The starting design is a 118-residue nanobody that lies against the strands and nearby loops of its target, a lactococcin 972 family bacteriocin from Arthrobacter. All structures and changes in binding described here are computed predictions, not observations.

Target sequence: MSFKKKFALLGLTAALSAGALAPAMAASMNVGGGVLEYGTNGSVAYSNYFHARMNHYSTVQANGANYSSGCTVANAWSFKSVTQIPGVSYQYFYNFC

Starting nanobody: QVQLQESGGGLVQAGGSLRLSCAASGTTLSFYSGGWYRQAPGKEREFVATILVTGITAYADSVKGRFTISRDNAKNTVYLQMNSLKPEDTAVYYCAVRGPSDPRKIYWGQGTQVTVSS

Predicted structure:
């Protein structure tokens, strides 16, 4: 049983492609020593990231354009969402700052 | 209308344990991330723990290994098990819930006092 998830990065960070998972998916995973919460709900596409020790930010990429949160201090959640548009491909990223 | 009621706070000796509960009404908690924050006198409210819709958890470094967040969706309740308590854990503890897609709309409880004596 082999499972491979593509991670696309902004800088040195992992990113997740959600094209096949776009409809009504709430997902999360442990990555980069923190927690990424991401997905779409029919209204927004979102990327939220938490790291206890590192300053960080999160990004939603819509058809190749990046929309990022501000730099967030350690021990807090970063949040970013954009309006979900039918036919748009979304990818989700985090990074340290 | 979402309402959150915390319980389980109190006075405990250092090294002791408490279990906080947060009962929700007016919503189904399984659609929300549950969380706990705390505020000591004269300090800003700080993040303690969260349990995401998926069940993944995150903790502040200061409580990791000592505190455990959990939920019981059948009881519409989020819990915080606090072990090995320290005087530095003294604070009002607030339950918080948020949806992943609108994280700026956070619903808060009224808070429960936890006091850890040395």
């Amino acid at each position: 049983m082999s499972f491979k998830k593509k991670f696309a990065l902004l800088g040195l960070t992992a990113a997740l492609s959600a094209g096949a998972l776009a409809p009504a998916m709430a997902a999360s995973m442990n990555v980069g020593g923190g927690v990424l919460e991401y997905g779409t709900n029919g209204s927004v596409a979102y990327s939220n990231y938490f790291h206890a020790r590192m300053n960080h930010y999160s990004t939603v990429q819509a058809n190749g354009a990046n929309y990022s949160s501000g730099c967030t201090v350690a021990n807090a959640w970063s949040f970013k969402s954009v309006t979900q548009i039918p036919g748009v491909s979304y990818q989700y990223f985090y990074n340290f700052c | 209308q979402v309402q959150l009621q915390e319980s389980g706070g109190g006075l405990v000796q250092a090294g002791g344990s408490l279990r906080l509960s947060c009962a929700a009404s007016g919503t189904t908690l399984s659609f929300y991330s549950g969380g706990w924050y705390r505020q000591a006198p004269g300090k800003e409210r700080e993040f303690v723990a969260t349990i995401l819709v998926t069940g993944i958890t995150a903790y502040a470094d200061s409580v990791k290994g000592r505190f455990t967040i959990s939920r019981d969706n059948a009881k519409n309740t989020v819990y915080l098990q606090m072990n090995s308590l320290k005087p530095e854990d003294t604070a009002v503890y607030y339950c918080a819930v948020r949806g992943p897609s609108d994280p700026r709309k956070i619903y808060w409880g009224q808070g429960t006092q936890v006091t850890v004596s040395s």

Numbering is sequential along each chain and follows no antibody scheme. The binder's S33, in CDR1, hydrogen-bonds to the target's E37. In CDR2, T50 and L52 rest on target W77, T54 and I56 cover the region around target S28, and A58 meets target F50. In CDR3, R98 forms a salt bridge with target E37, while P100, S101 and P103 lie along a face bearing the target's Y46 and F79. Framework F47 touches target F50, N75 and W77, and framework D61 pairs with target R53.

Each round makes a swap in the best binder so far, called the reference.

## Round 1: S33M

What happens when S33M puts a methionine in CDR1?

Result: The variant is a much poorer predicted binder than the starting design. Serine hydrogen-bonds to target E37, which methionine's side chain cannot do. That loss may be the cause, but the variant cannot be placed reliably on the target, so its contacts are unknown.

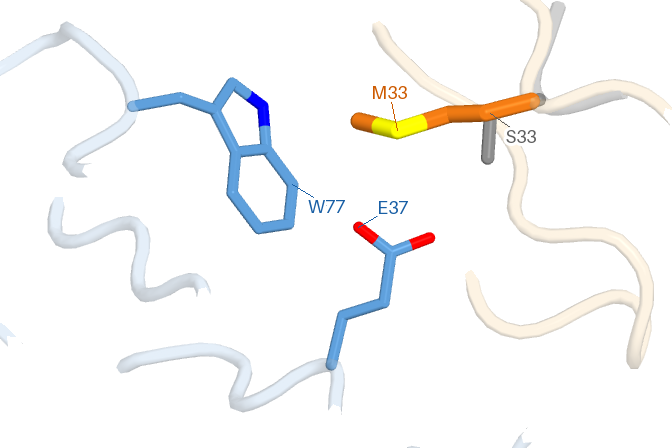
S33M laid onto the earlier pose near target E37 and W77, with the old side chain gray, the new one orange and target residues blue. Throughout, dashed lines are the polar contacts of just the one model drawn; the text counts only contacts that most of the models share.

## Round 2: S101A

How does the binder respond when S101A removes a CDR3 hydroxyl?

Result: It becomes a better predicted binder, and S101A enters the reference. Alanine stays against target Y46 but gives up serine's hydrogen bond to target N41. Binder K64 also comes near the like-charged target R53, so the contacts do not readily explain the gain.

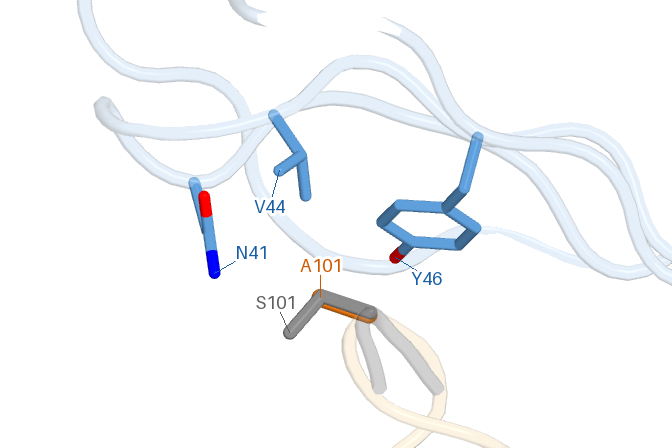
S101A beside target N41, V44 and Y46.

## Round 3: S33R

What does S33R, adding a positive charge to CDR1, do?

Result: It makes a far poorer predicted binder. Arginine replaces serine's hydrogen bond to target E37 with a salt bridge, but binder R98 loses its own bridge to that glutamate, and binder F47 leaves target N75. The new charge appears to displace an existing partner.

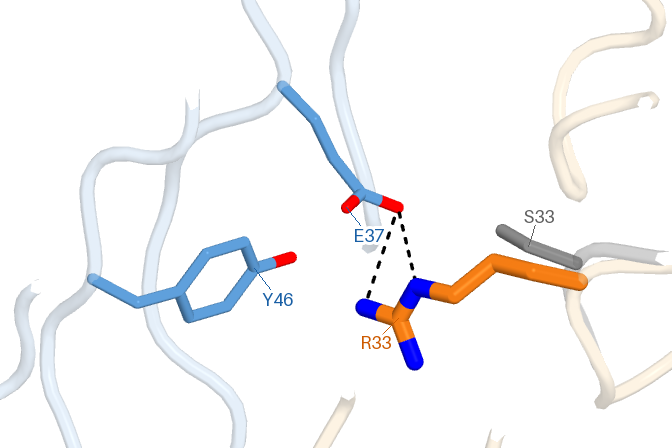
S33R with target E37 and Y46.

## Round 4: G99R

What follows when G99R turns a CDR3 glycine into arginine?

Result: This is a better predicted binder, and the reference now carries S101A+G99R. Neither residue at position 99 touches the target consistently. Elsewhere, binder A58 gains contact with target V35, and binder K64 is no longer close to target R53. The benefit may be indirect, perhaps because replacing a flexible glycine restricts the loop.

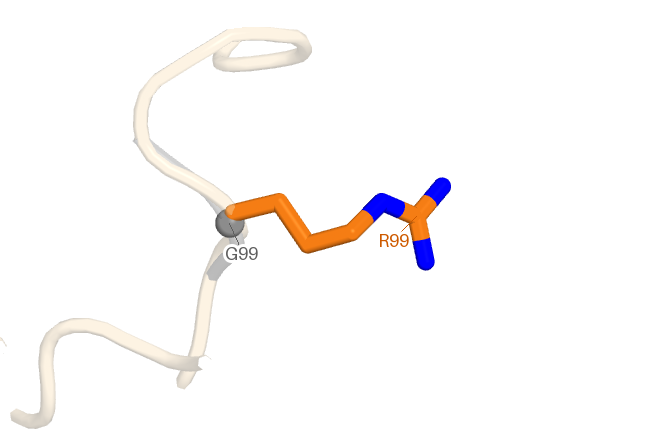
G99R, with no target residue near enough to draw.

## Round 5: P103F

Does an aromatic ring in CDR3, through P103F, make a difference?

Result: Predicted binding is about the same, and the reference keeps proline. Proline touches target F79, while phenylalanine also reaches target K80 and S81. Covering more surface does not by itself improve a design.

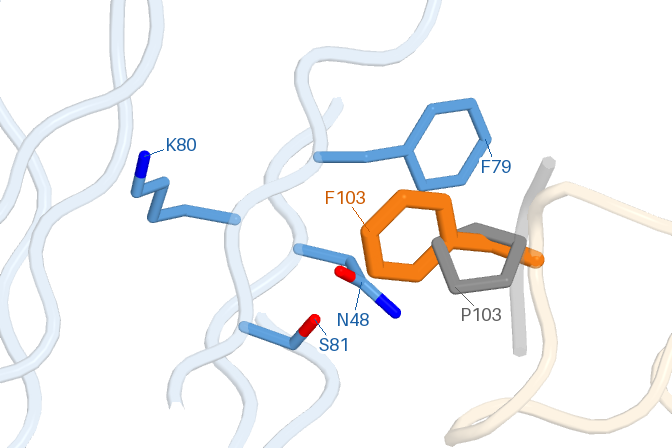
P103F among target N48, F79, K80 and S81.

## Round 6: L52I

What if L52I moves the branch point of a CDR2 side chain?

Result: The swap gives a poorer predicted binder. In the reference, leucine spans target V35, E37 and W77. Isoleucine keeps the last two but loses V35, as does binder A58. Since the two side chains are isomers, shape is the likely difference.

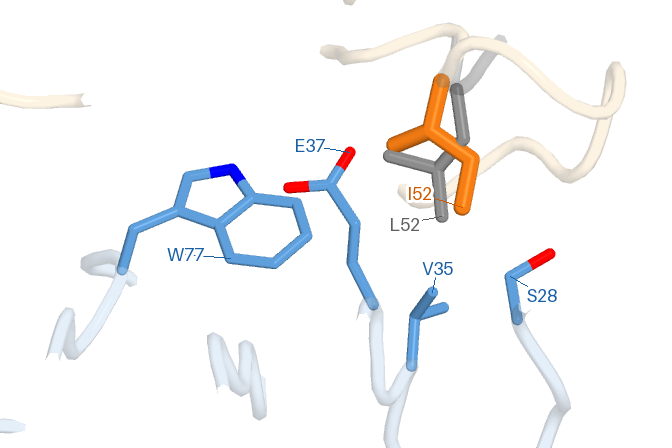
L52I facing target S28, V35, E37 and W77.

## Round 7: L52S

How does the small, polar swap L52S fare at the same position?

Result: It too is a poorer predicted binder than the reference. Serine hydrogen-bonds to target S28 but gives up all of leucine's packing. Binder R98 gains contact with target W77, while binder T54 and A58 lose target A27 and V35, respectively. The new bond apparently cannot replace a well-fitted hydrophobic side chain.

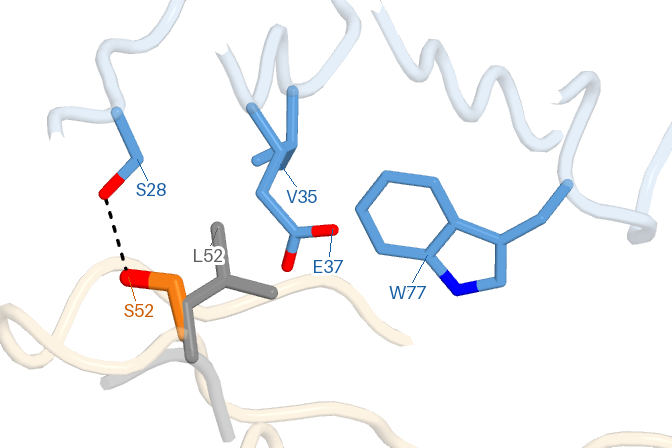
L52S facing target S28, V35, E37 and W77.

## Round 8: S33R

What does S33R do now that the reference includes G99R?

Result: Again the variant is a much poorer predicted binder. Arginine forms a salt bridge with target E37 in place of serine's hydrogen bond and touches target W77, while binder R98 loses both E37 and target F79. Binder R104 picks up F79, and binder K64 approaches target R53. The repeated loss of the R98 bridge suggests that the two arginines compete for one carboxylate.

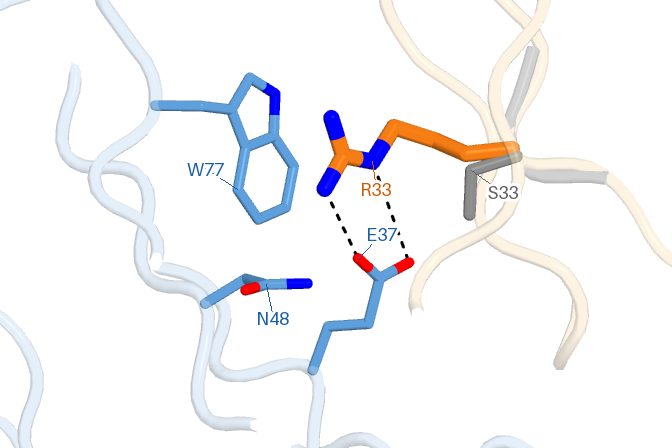
S33R with target E37, N48 and W77.

## Round 9: S33G

What happens if S33G removes this side chain altogether?

Result: A far poorer predicted binder emerges. Glycine loses the hydrogen bond to target E37 and makes no lasting contact of its own. With both smaller and larger replacements faring badly, serine's short reach and hydroxyl probably matter together.

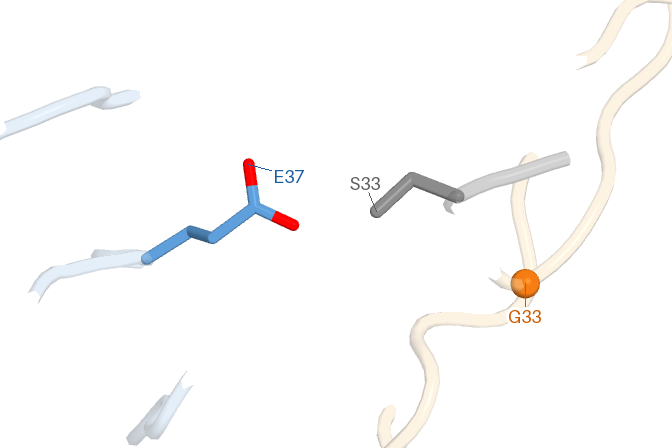
S33G next to target E37.

## Round 10: T50W

How does T50W, placing a tryptophan in CDR2, affect the design?

Result: The design becomes a much poorer predicted binder. Threonine rests on target W77, whereas the new tryptophan finds no stable partner and the nanobody shifts on the target. The original arrangement probably lacks room for so large a ring.

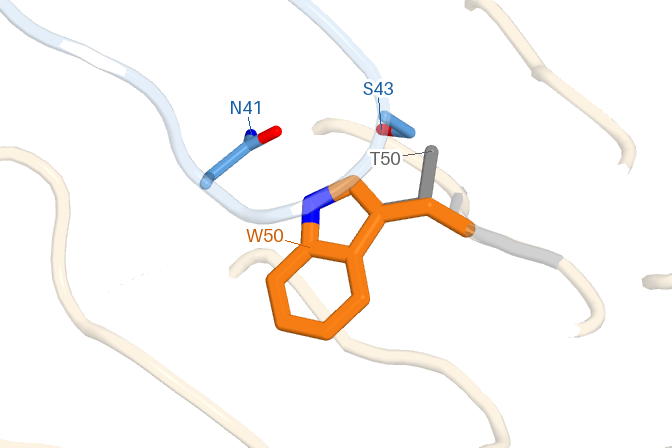
T50W near target N41 and S43, with the old binder laid onto the new pose.

## Round 11: P100W

What comes of a tryptophan in CDR3, through P100W?

Result: This is a far poorer predicted binder. Proline lies against target E37 and Y46 and makes a backbone hydrogen bond to target N48. Tryptophan keeps only Y46, reaching instead to target M25, A26, T40 and N41. Binder A101 trades its Y46 contact for a backbone hydrogen bond to N41, and binder L52 and A58 both lose target V35. The new contacts seem not to repay the disturbance.

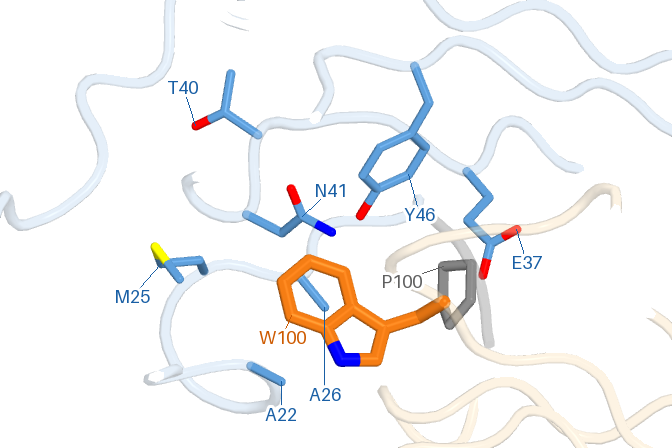
P100W among target M25, A26, E37, T40, N41 and Y46.

## Round 12: A58I

What does A58I do by enlarging a nonpolar CDR2 residue?

Result: It yields a much poorer predicted binder. Isoleucine retains alanine's contacts with target V35 and F50 and adds target W77. However, binder L52 loses target V35 and E37, and binder F47 loses its packing against target N75. The extra bulk may prop these neighbours away from the surface.

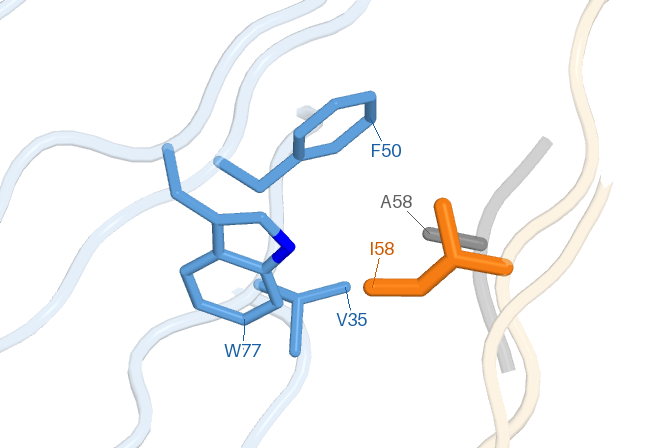
A58I against target V35, F50 and W77.

## Round 13: P103T

Does it matter if P103T puts a polar residue in CDR3?

Result: The variant is a comparable predicted binder and is not carried forward. Threonine touches target F79 just as proline does. Three quite different side chains now keep that contact with similar outcomes, suggesting a tolerant position.

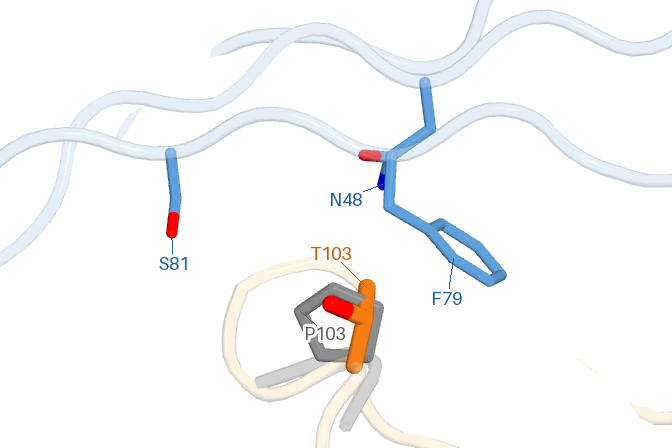
P103T beside target N48, F79 and S81.

## Round 14: R98M

What happens when R98M exchanges a CDR3 arginine for a long, neutral side chain?

Result: The nanobody is a far poorer predicted binder. Methionine preserves the packing against target F79 but cannot form the salt bridge to target E37. This points to the charge pair as arginine's main contribution, in agreement with both S33R rounds.

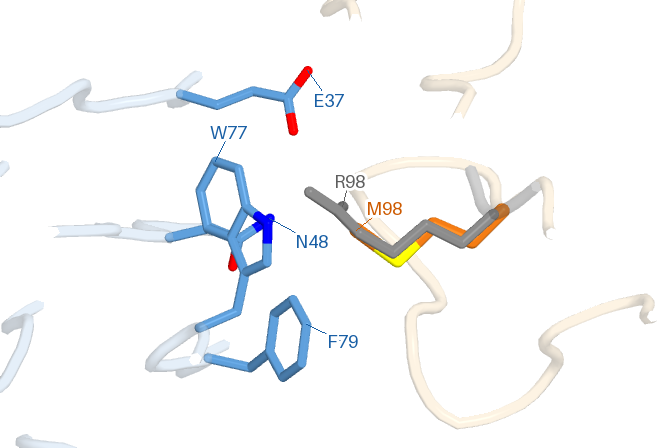
R98M with target E37, N48, W77 and F79.

## Round 15: A58V

How does A58V, intermediate in size between alanine and isoleucine, compare with the reference?

Result: Valine makes a poorer predicted binder, though the drop is smaller than with isoleucine. Like alanine, it touches target V35 and F50. Binder T50 gains a hydrogen bond to target W77, but binder L52 again loses V35. A penalty that grows with size is consistent with crowding.

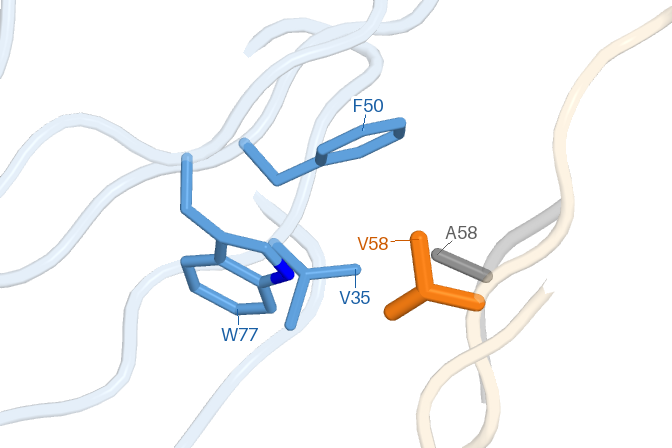
A58V against target V35, F50 and W77.

## Round 16: A101D

What is the effect of A101D, which gives CDR3 a negative charge?

Result: Predicted binding is essentially unchanged, so alanine stays. In the current reference it touches target N41 and Y46, and aspartate keeps both while adding a hydrogen bond to N41. As with the original serine, that bond brings no evident advantage, perhaps because a polar group must shed water to make it.

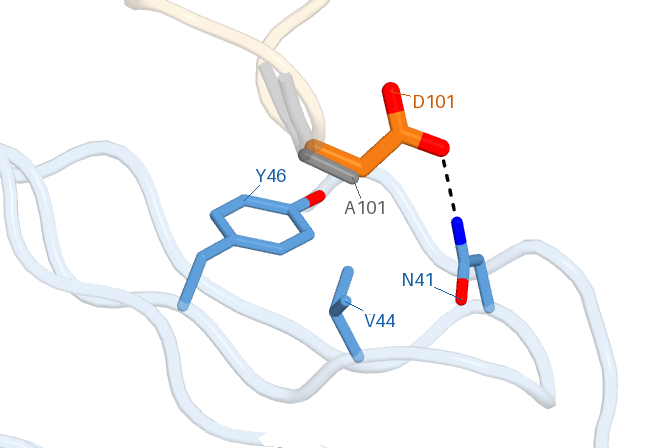
A101D beside target N41, V44 and Y46.

## Round 17: V53I

What if V53I lengthens a CDR2 side chain by one carbon?

Result: The variant is neither a better nor a poorer predicted binder, and valine remains. Both side chains rest on target A26, and the added carbon finds no further partner.

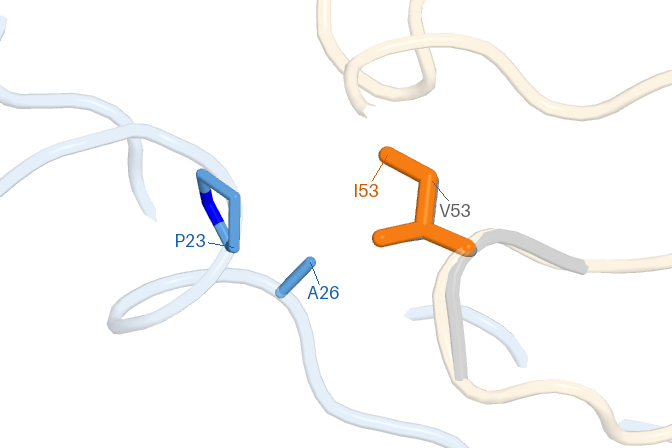
V53I near target P23 and A26.

## Round 18: V53T

How does V53T, similar in shape but more polar, behave?

Result: It is about level with the reference in predicted binding and is not kept. Threonine only grazes target A26, where valine sits against it, which suggests that this contact contributes little.

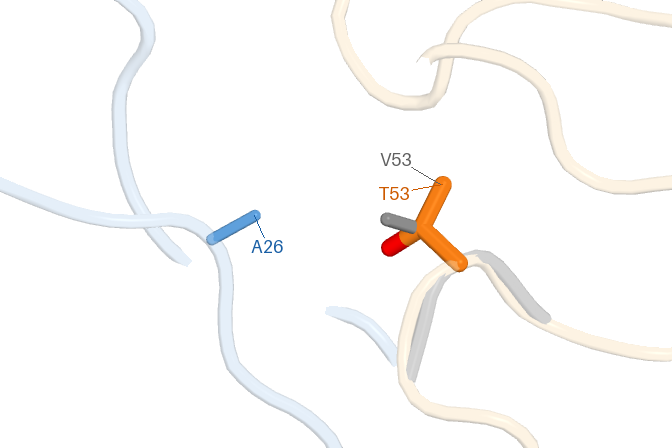
V53T near target A26.

## Round 19: T54I

What happens when T54I makes the adjacent CDR2 residue nonpolar?

Result: The swap produces a much poorer predicted binder. Threonine touches target A27 and S28 and hydrogen-bonds to S28, while isoleucine retains only the packing against S28. The missing hydroxyl is a likely cause, although added bulk may also contribute.

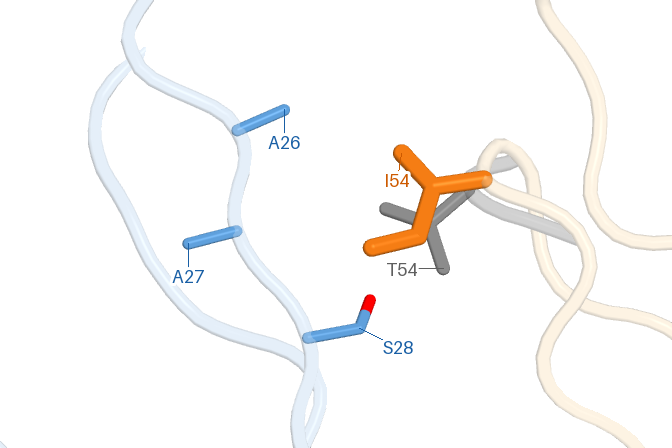
T54I alongside target A26, A27 and S28.

## The final design

The best design is S101A+G99R, a far better predicted binder than the starting nanobody, with a confidently modelled interface.

Final sequence: QVQLQESGGGLVQAGGSLRLSCAASGTTLSFYSGGWYRQAPGKEREFVATILVTGITAYADSVKGRFTISRDNAKNTVYLQMNSLKPEDTAVYYCAVRRPADPRKIYWGQGTQVTVSS

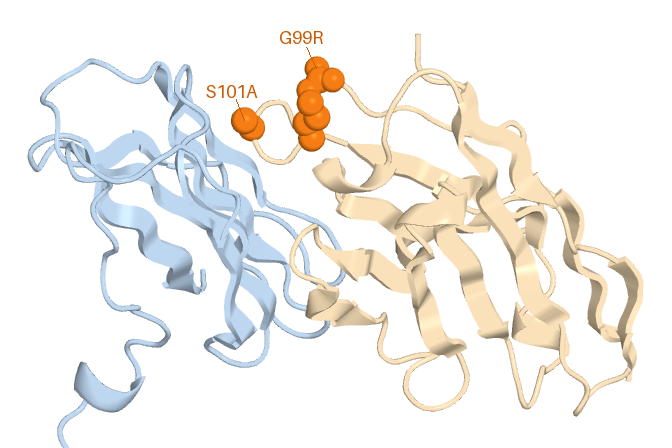
The whole final complex, with the target pale blue, the binder pale orange and the side chains of S101A+G99R as orange spheres.

## What this target wants

The predictions favor a binder that meets the target's E37 with a short hydrogen-bonding serine at position 33 and an arginine at 98. Removing either interaction, or adding a rival arginine at 33, goes with a large predicted loss. They also favor binder T54, whose hydroxyl can bond to target S28, and P100, which fits against target E37 and Y46 with a backbone bond to N48.

On the hydrophobic patch formed by target V35, F50 and W77, the modelled preference is for an exact fit: compact T50, leucine at 52 and small A58. Bulkier residues at 50, 58 or 100 are best avoided, even when they add contacts. Binder F47, I56 and D61 also remain in the interface, but no swap tests them.

In CDR3, the predictions prefer alanine to serine at 101, with aspartate doing about as well as alanine, and arginine to glycine at 99, apparently for indirect reasons. Binder positions 53 and 103 accept the swaps tried with little predicted change, making them the likeliest places to allow variation.